# Side-chain changes in a minibinder against a bacterial CSD domain-containing protein

An exposed β-strand edge beside a helix poses a twofold chemical problem: the strand's backbone needs hydrogen-bond partners, while the neighbouring side chains need a surface that fits them. The target here, a bacterial cold-shock domain (CSD)-containing protein, presented such a site to a 94-residue minibinder. All structures and binding effects are a prediction model's presumably reasonable estimates, not measurements.

Target sequence: MAVPVQITFRDIPPSAAVTAHVGRRAEKLETFFDRMSKCHVVVEEPHRHRRQGKKYKVEIDMVVPGRELVISKNPEDTKDDLHATIDMAFDDAERVLEDYVRQLRPDLKTHLTPPRGVISKVFHDRGYGFIAVEGEAEGQEVYFHRNSVIGEKFERLNVGVKVRFAEEDGDKGPQASTVYVVGTS

Starting binder: GFYWRELIAQIQNQDDPDDQYEVRVRYDDDDDDDRYARVEVWRPGDDRKFSTRRVSAGSLDEMIQAVLDVAKAFSKDNFDFTFTFRYSDDDDDQ

Structure prediction before any mutation:
């Protein structure tokens, strides 16, 4: 289940615009990987009137299966407004999350170019679908179960969505064991 | 649909974790017109509302501002503000 996204304003006035901005960035992040159990953003302006005009500190704490991923943008790394600092922090969060998802795919250790495909059929009510493999003859489809979907909710997969997948060579023949969307955004 | 159906603001005294409030948004579920919502103030662990107010908000940004305006009435200089966005509690997964 998707977890709530939180933003805490610490020693800085809360702002509806900043809150909405974080919300939009966090929504994008969750479409990338939908099994986070925590996403907490802390925004503060520590010691703004002390040494050098330090501006903002943004921290993103993501809890995923087996790990806690923490991104911190410290005042030395930021010179602009808070919105820009938030964007930088979320850009880093996306990279870190991308690396985590890549480590979940066991085929990456044995394949340098994972197969690509396009969702050709999806049965949301039954929890499975098919991928038309790119570069192969028409009619070649690979079965996938909803439990094989990483980084995106199965319910958001529609016909025409581009994916990468790992093919499993089991006793029952080939099926996709890891399926994730390749972004166009 | 709305990706975030629930908006909660938590206002917490940095020096006293028991001195806090939650501001919750509740939509009336008995009509199709959701131009109005109730902004409720709660104390965590209390099963009774501290206060309630009807608001009209046409966008997420306006709803966040309405919640913030209510939350500021209960805040002091040493309070942290936490906004929580929840997915819809949607039960149309049949």
């Amino acid at each position: 289940m998707a977890v709530p996204v939180q933003i805490t304003f610490r020693d800085i006035p809360p702002s509806a615009a900043v809150t909405a901005h974080v919300g939009r960035r966090a929504e994008k992040l969750e479409t990338f990987f939908d099994r986070m159990s925590k996403c907490h953003v802390v925004v503060e302006e520590p010691h703004r009137h002390r040494r050098q005009g330090k501006k903002y500190k943004v921290e993103i704490d993501m809890v995923v299966p087996g790990r806690e991923l923490v991104i911190s943008k410290n005042p030395e790394d930021t010179k602009d407004d808070l919105h820009a600092t938030i964007d930088m922090a979320f850009d880093d969060a996306e990279r870190v999350l991308e690396d985590y998802v890549r480590q979940l795919r066991p085929d990456l250790k044995t394949h340098l170019t994972p197969p690509r495909g396009v969702i050709s059929k999806v049965f949301h009510d039954r929890g499975y679908g098919f991928i038309a493999v790119e570069g192969e003859a028409e009619g070649q489809e690979v079965y996938f179960h909803r439990n094989s979907v990483i980084g995106e909710k199965f319910e958001r997969l529609n016909v025409g969505v581009k994916v990468r997948f790992a093919e499993e060579d089991g006793d029952k023949g080939p099926q996709a064991s890891t399926v994730y969307v390749v972004g166009t955004s | 649909g709305f990706y975030w159906r629930e908006l909660i603001a938590q206002i917490q005294n940095q020096d006293d974790p028991d001195d806090q409030y939650e501001v919750r948004v509740r939509y009336d579920d008995d009509d199709d017109d959701d131009r109005y919502a109730r902004v409720e103030v709660w104390r965590p662990g209390d099963d009774r509302k501290f206060s309630t107010r009807r608001v009209s908000a046409g966008s997420l940004d306006e709803m966040i501002q309405a919640v913030l305006d209510v939350a500021k009435a209960f805040s002091k200089d040493n309070f942290d503000f936490t906004f929580t966005f929840r997915y819809s509690d949607d039960d149309d997964d049949q």

Binder F81, F83 and F85 paired through their backbones with target F9, I7 and V5, respectively. A binder helix lay against the target's loop and helix from P14 to A20. Mutations always refer to the binder, and each design was compared with its parent, the best design up to that point.

## 1. F81Q+F85M

On the binder's pairing strand, F81 packed against target F9 and P14, and F85 against target V5, T19 and G23. The double mutant came out far behind in the prediction and was discarded. It could not be placed reliably on the target. Exchanging a ring for polar glutamine beside F9 and P14 was a plausible cause, although the mutations were not separated.

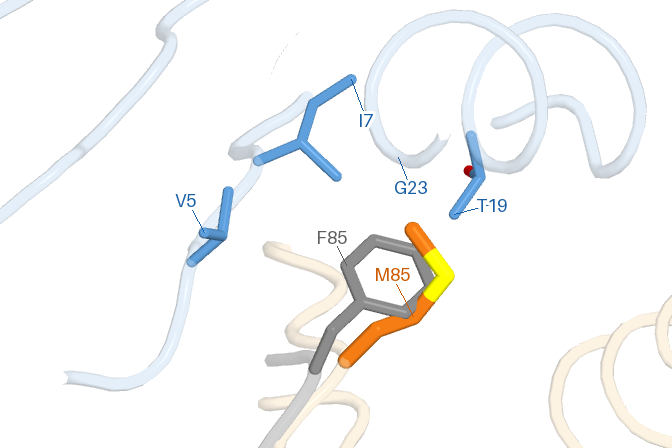
F85M overlaid on the parent's pose, with the old side chain in gray, the new one in orange and target V5, I7, T19 and G23 in blue. The close-ups each come from a single predicted structure, whose polar contacts are dashed; the text goes by what most predictions agree on, which may be fewer bonds.

## 2. Q65I+D80R

Binder helix residue Q65 touched target A16, while strand residue D80 formed a salt bridge with target R10. Predicted binding was essentially unchanged, and the parent was retained. I65 still met A16. R80 packed on target T8 but brought a like charge near R10, and binder D89 picked up target M1. The salt bridge appeared dispensable, unless the new contacts offset its loss.

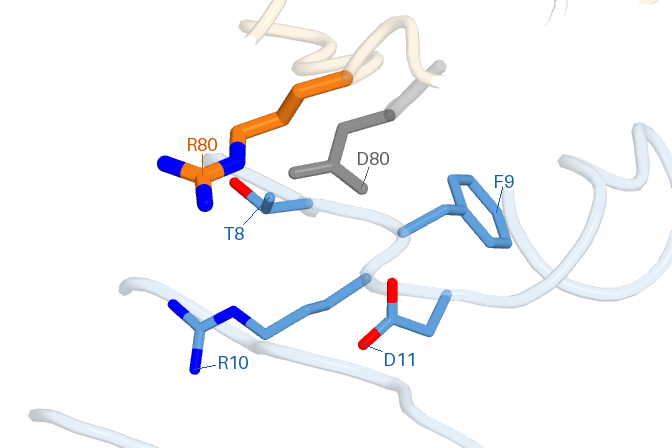
D80R with target T8, F9, R10 and D11.

## 3. D80N+F83Y

D80 paired with target R10, and F83, midway along the binder strand, rested on target F9 and T19. This design ranked lower and was dropped. No dependable binding geometry emerged. Because charge reversal at position 80 had been tolerated, suspicion fell on the tyrosine hydroxyl, which may have lacked room or a polar partner.

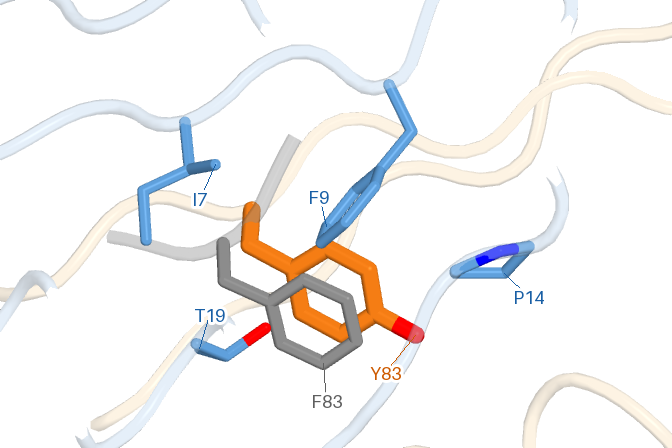
F83Y with target I7, F9, P14 and T19.

## 4. Q14N+Y87M

Binder loop residue Q14 hydrogen-bonded to target D11, and Y87, at the strand's end, grazed target A2 and V3. The modelled interaction stayed about as strong, so neither mutation was kept. The shorter N14 scarcely reached D11, M87 only brushed target A2, G23 and E27, and binder F81 lost its packing on target F9. The hydrogen bond to D11 probably contributed little.

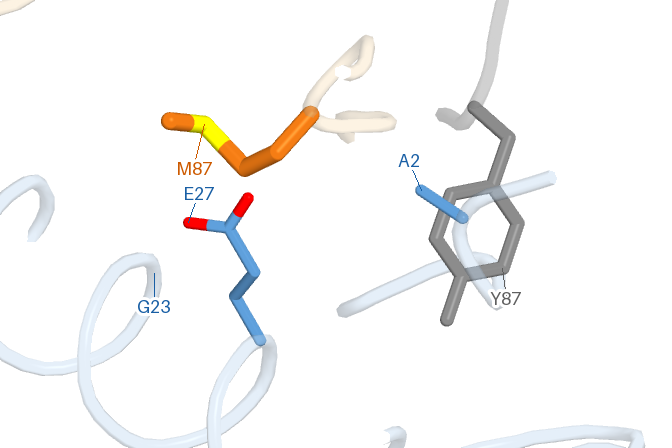
Y87M with target A2, G23 and E27, the parent overlaid on the new pose.

## 5. Y3H+L68S

Binder loop residue Y3 had no persistent target contact, whereas helix residue L68 covered target P14 and S15. The design ranked level with the parent, which remained in place. H3 was likewise unengaged, and S68 made only faint contact with target P14, S15 and A16. Leucine evidently added little that the complex could not do without.

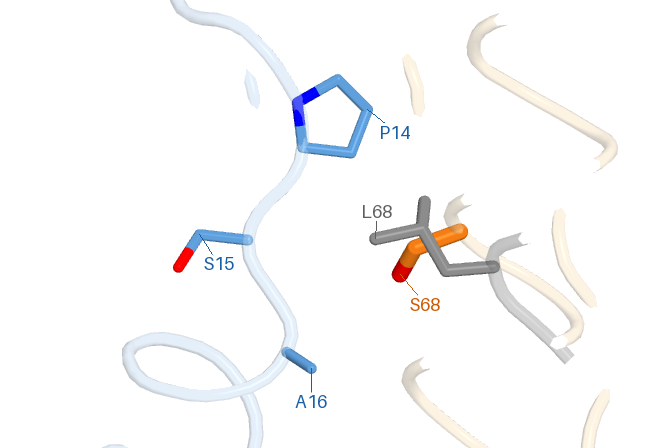
L68S with target P14, S15 and A16.

## 6. W4I+L68F

W4, in a binder loop, had no stable partner on the target; L68 lay over target P14 and S15. The variant was expected to be a weaker binder and was set aside. Its position on the target was uncertain, leaving no contacts to interpret. A rigid ring at position 68 may have fitted poorly, though an effect of losing the tryptophan could not be excluded.

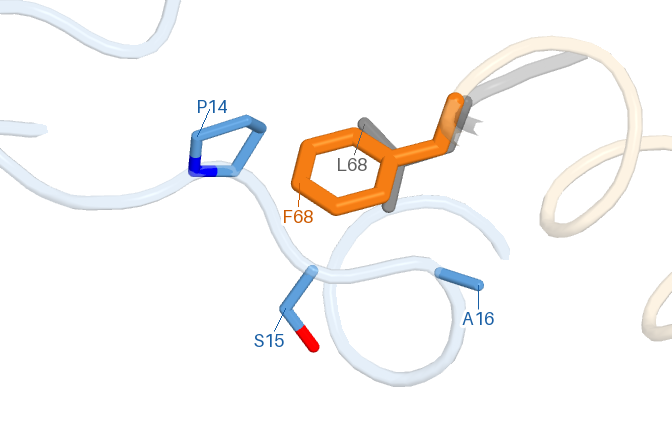
L68F overlaid on the parent's pose, with target P14, S15 and A16.

## 7. Y3P+W4Y

Neither of these binder loop residues engaged the target consistently. The prediction showed no appreciable change, and the parent was kept. P3 and Y4 also formed no lasting contacts, suggesting that these positions mattered little to recognition and that tryptophan itself was not required.

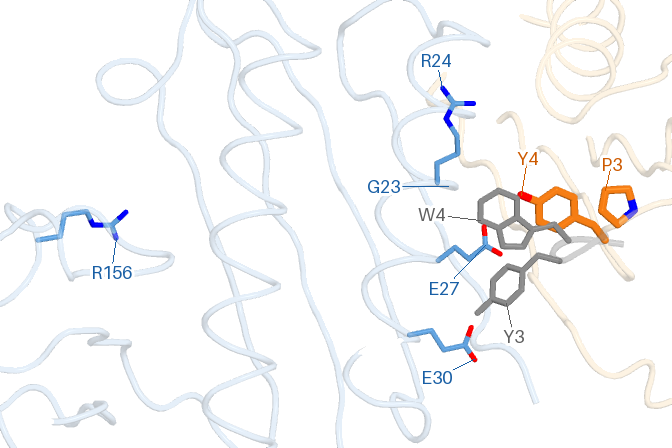
Y3P+W4Y with target G23, R24, E27, E30 and R156.

## 8. I64L+L68R

On the binder helix, I64 contacted target A16, T19 and A20, and L68 contacted target P14 and S15. The pair came out about even in the prediction and was not adopted. The binder shifted, placing L64 on target S15 and A16 and R68 on target P14. Binder L60, F83 and F85 gained target T19, P14 and I7, respectively, while binder Q65 left target A16 and F83 left T19. The rearrangement apparently traded one set of contacts for an equivalent one.

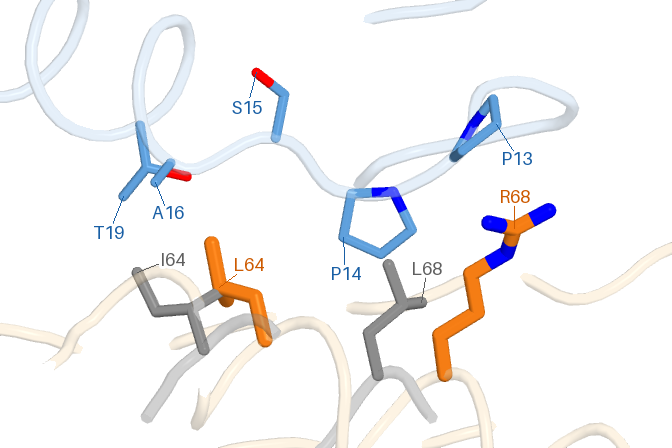
I64L+L68R with target P13, P14, S15, A16 and T19, the parent overlaid on the new pose.

## 9. D61E+Y87F

Binder helix residue D61 lightly touched target A16, A20 and R24, and strand residue Y87 skimmed target A2 and V3. Predicted binding was improved, and this design became the parent. E61 packed against target A16, A17 and A20, and F87 against target V5 and G23, although binder F81 lost its packing on target F9. Glutamate's extra methylene probably helped it reach the alanines, while removing the hydroxyl may have let the ring settle onto a nonpolar surface. Either mutation could have driven the gain.

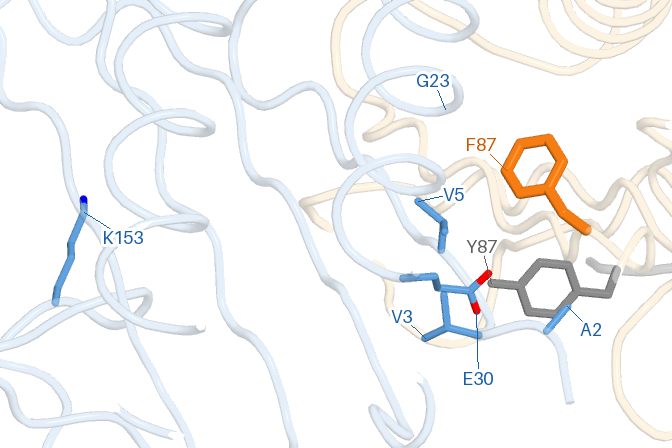
Y87F with target A2, V3, V5, G23, E30 and K153.

## 10. E61A+F83H

Binder E61 lay along target A16, A17 and A20, while F83 packed on target I7, F9 and T19. The modelled interaction became much weaker, and both mutations were rejected. The model found no convincing arrangement for the complex. As with tyrosine, a more polar ring at position 83 probably suited this hydrophobic patch poorly; shortening E61 may have added to the loss.

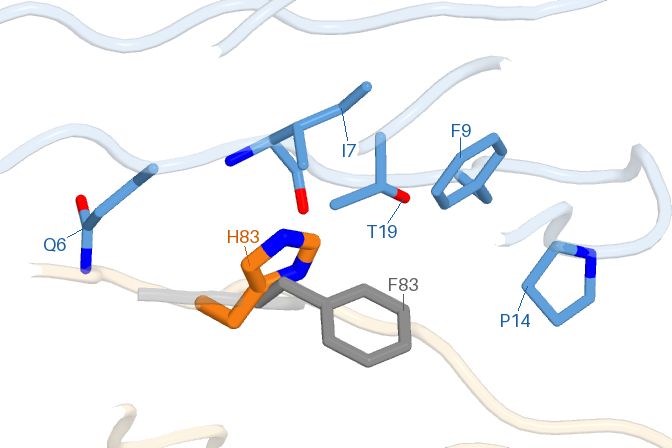
F83H overlaid on the parent's pose, with target Q6, I7, F9, P14 and T19.

## 11. L68F+F81Y

Binder L68 and F81 both touched target P14, with L68 also on target S15 and F81 backbone-paired to target F9. The variant came out behind in the prediction, leaving the parent in place. F68 spread across target F9, P14, S15 and A16, and Y81 kept the backbone bond while packing on F9 and P14. However, binder F83 lost its packing on target I7 and F9. The bulkier side chains may have crowded it out, consistent with the earlier L68F design.

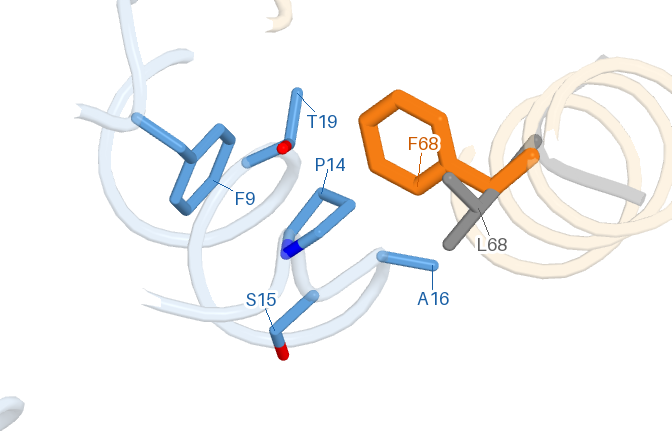
L68F with target F9, P14, S15, A16 and T19.

## 12. I64V+F81D

Binder I64 spanned target A16, T19 and A20; F81 paired with target F9 and packed on target P14. Predicted binding was reduced, and the design was not pursued. In a shifted pose, V64 lost A20, and D81 lost the backbone bond, only grazing target F9, R10 and D11. Binder T82 gave up its hydrogen bond to target T8, and binder F83 exchanged target I7 and T19 for P14. Although binder L60 reached A20, placing a carboxylate at a nonpolar position probably unsettled the strand pairing.

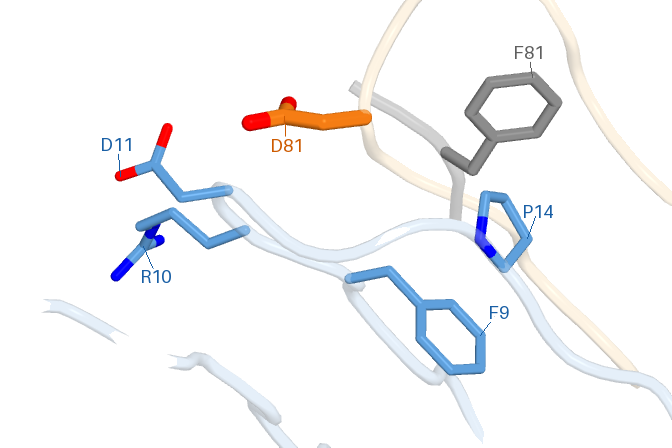
F81D with target F9, R10, D11 and P14.

## 13. Q12V+L68I

Q12, on the binder's first strand, had no regular target contact, and L68 sat on target P14 and S15. The design ranked higher and replaced the parent. V12 remained out of contact, but I68 added target A16, and binder F83 gained target P14. Isoleucine's branched shape may have fitted this turn without the crowding suspected for phenylalanine. An indirect contribution from valine, which favors strands, was also possible.

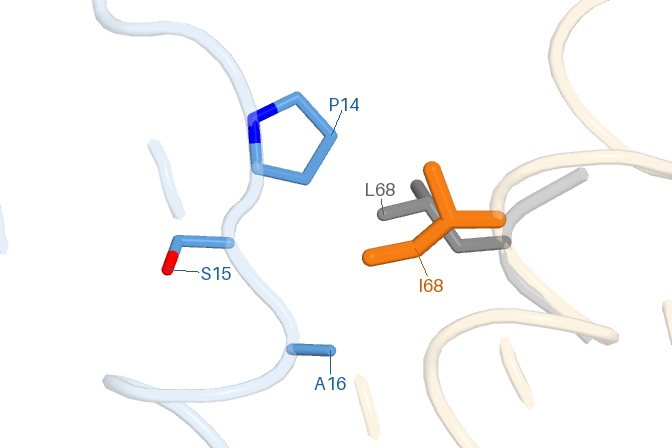
L68I with target P14, S15 and A16.

## 14. T82I+F85M

Binder T82 touched target Q6 and T8 and hydrogen-bonded to T8. Binder F85 paired with target V5 and packed on V5 and T19. This variant was expected to be a stronger binder, and both mutations were carried forward. I82 packed on T8 without the hydrogen bond, and binder D80 also reached T8. M85 preserved the backbone pairing and lay against target T19 and G23. Isoleucine's strand preference and methionine's flexibility may both have helped. The result also pointed to F81Q as the likelier liability in design 1, although the parents differed.

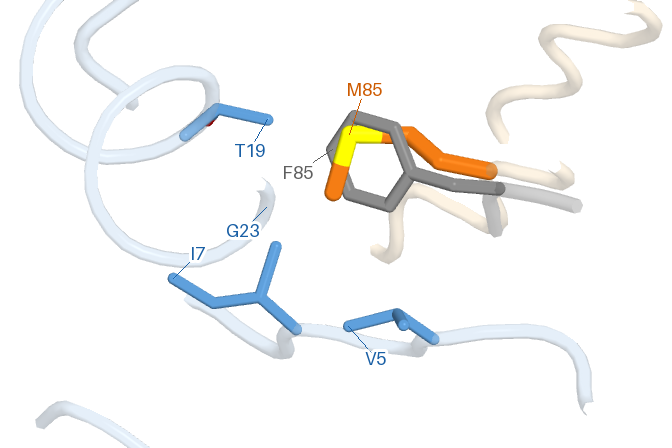
F85M with target V5, I7, T19 and G23.

## 15. R26E+R86T

R26, on the binder's second strand, made no sustained target contact, while R86 packed on target P4. Predicted binding held roughly steady, and the parent stood. E26 stayed clear of the target, and T86 made marginal contact with target A2 and P4. Neither arginine seemed important to the interface.

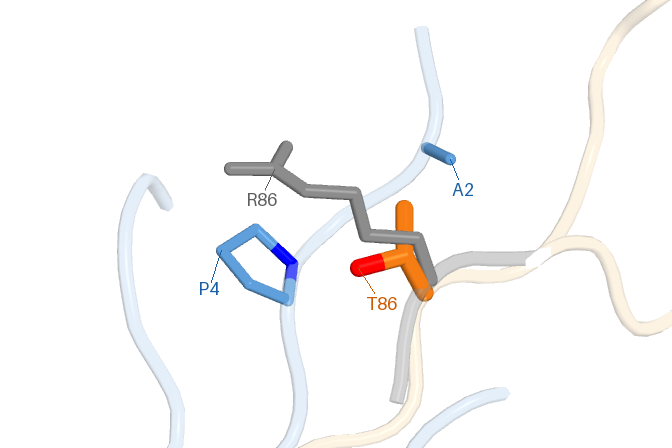
R86T with target A2 and P4, the parent overlaid on the new pose.

## Final design and site preferences

Design 14 was the best overall. Carrying Q12V+D61E+L68I+T82I+F85M+Y87F, it ranked far above the starting binder, with a confidently predicted interface.

Final binder: GFYWRELIAQIVNQDDPDDQYEVRVRYDDDDDDDRYARVEVWRPGDDRKFSTRRVSAGSLEEMIQAVIDVAKAFSKDNFDFIFTMRFSDDDDDQ

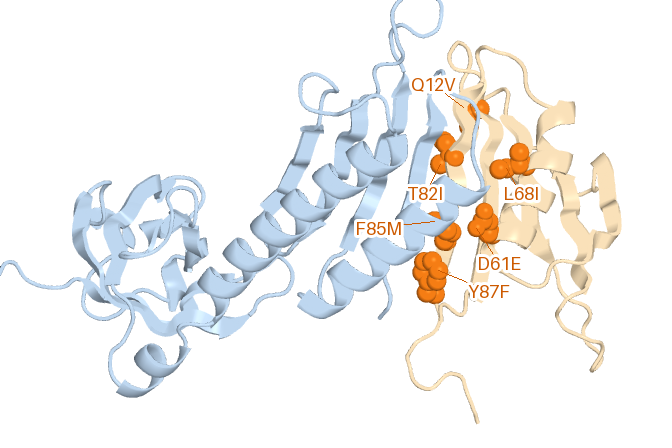
The final complex, with the target in pale blue, the binder in pale orange and side chains that differ from the start as orange spheres.

The predictions favored a binder strand paired with target V5, I7 and F9 and backed by nonpolar side chains. Binder F81 and F83, covering target I7, F9, P14 and T19 between them, appeared central: every design that made either more polar ranked lower, though always alongside another mutation. Further along the binder strand, the favored design placed isoleucine 82 on target T8, methionine 85 on target T19 and G23, and phenylalanine 87 on G23. Binder F2 also covered target G23, R24 and E27, but was never varied.

On the binder helix, the predictions favored glutamate 61, long enough to reach target A16 and A17, and aliphatic residues at 64 and 68 against the target's P14–A20 stretch. The polar links from binder Q14 to target D11 and from binder D80 to target R10 persisted but seemed replaceable. The changes to avoid, by these predictions, were polar substitutions at binder positions 81 and 83 and an aromatic ring at 68.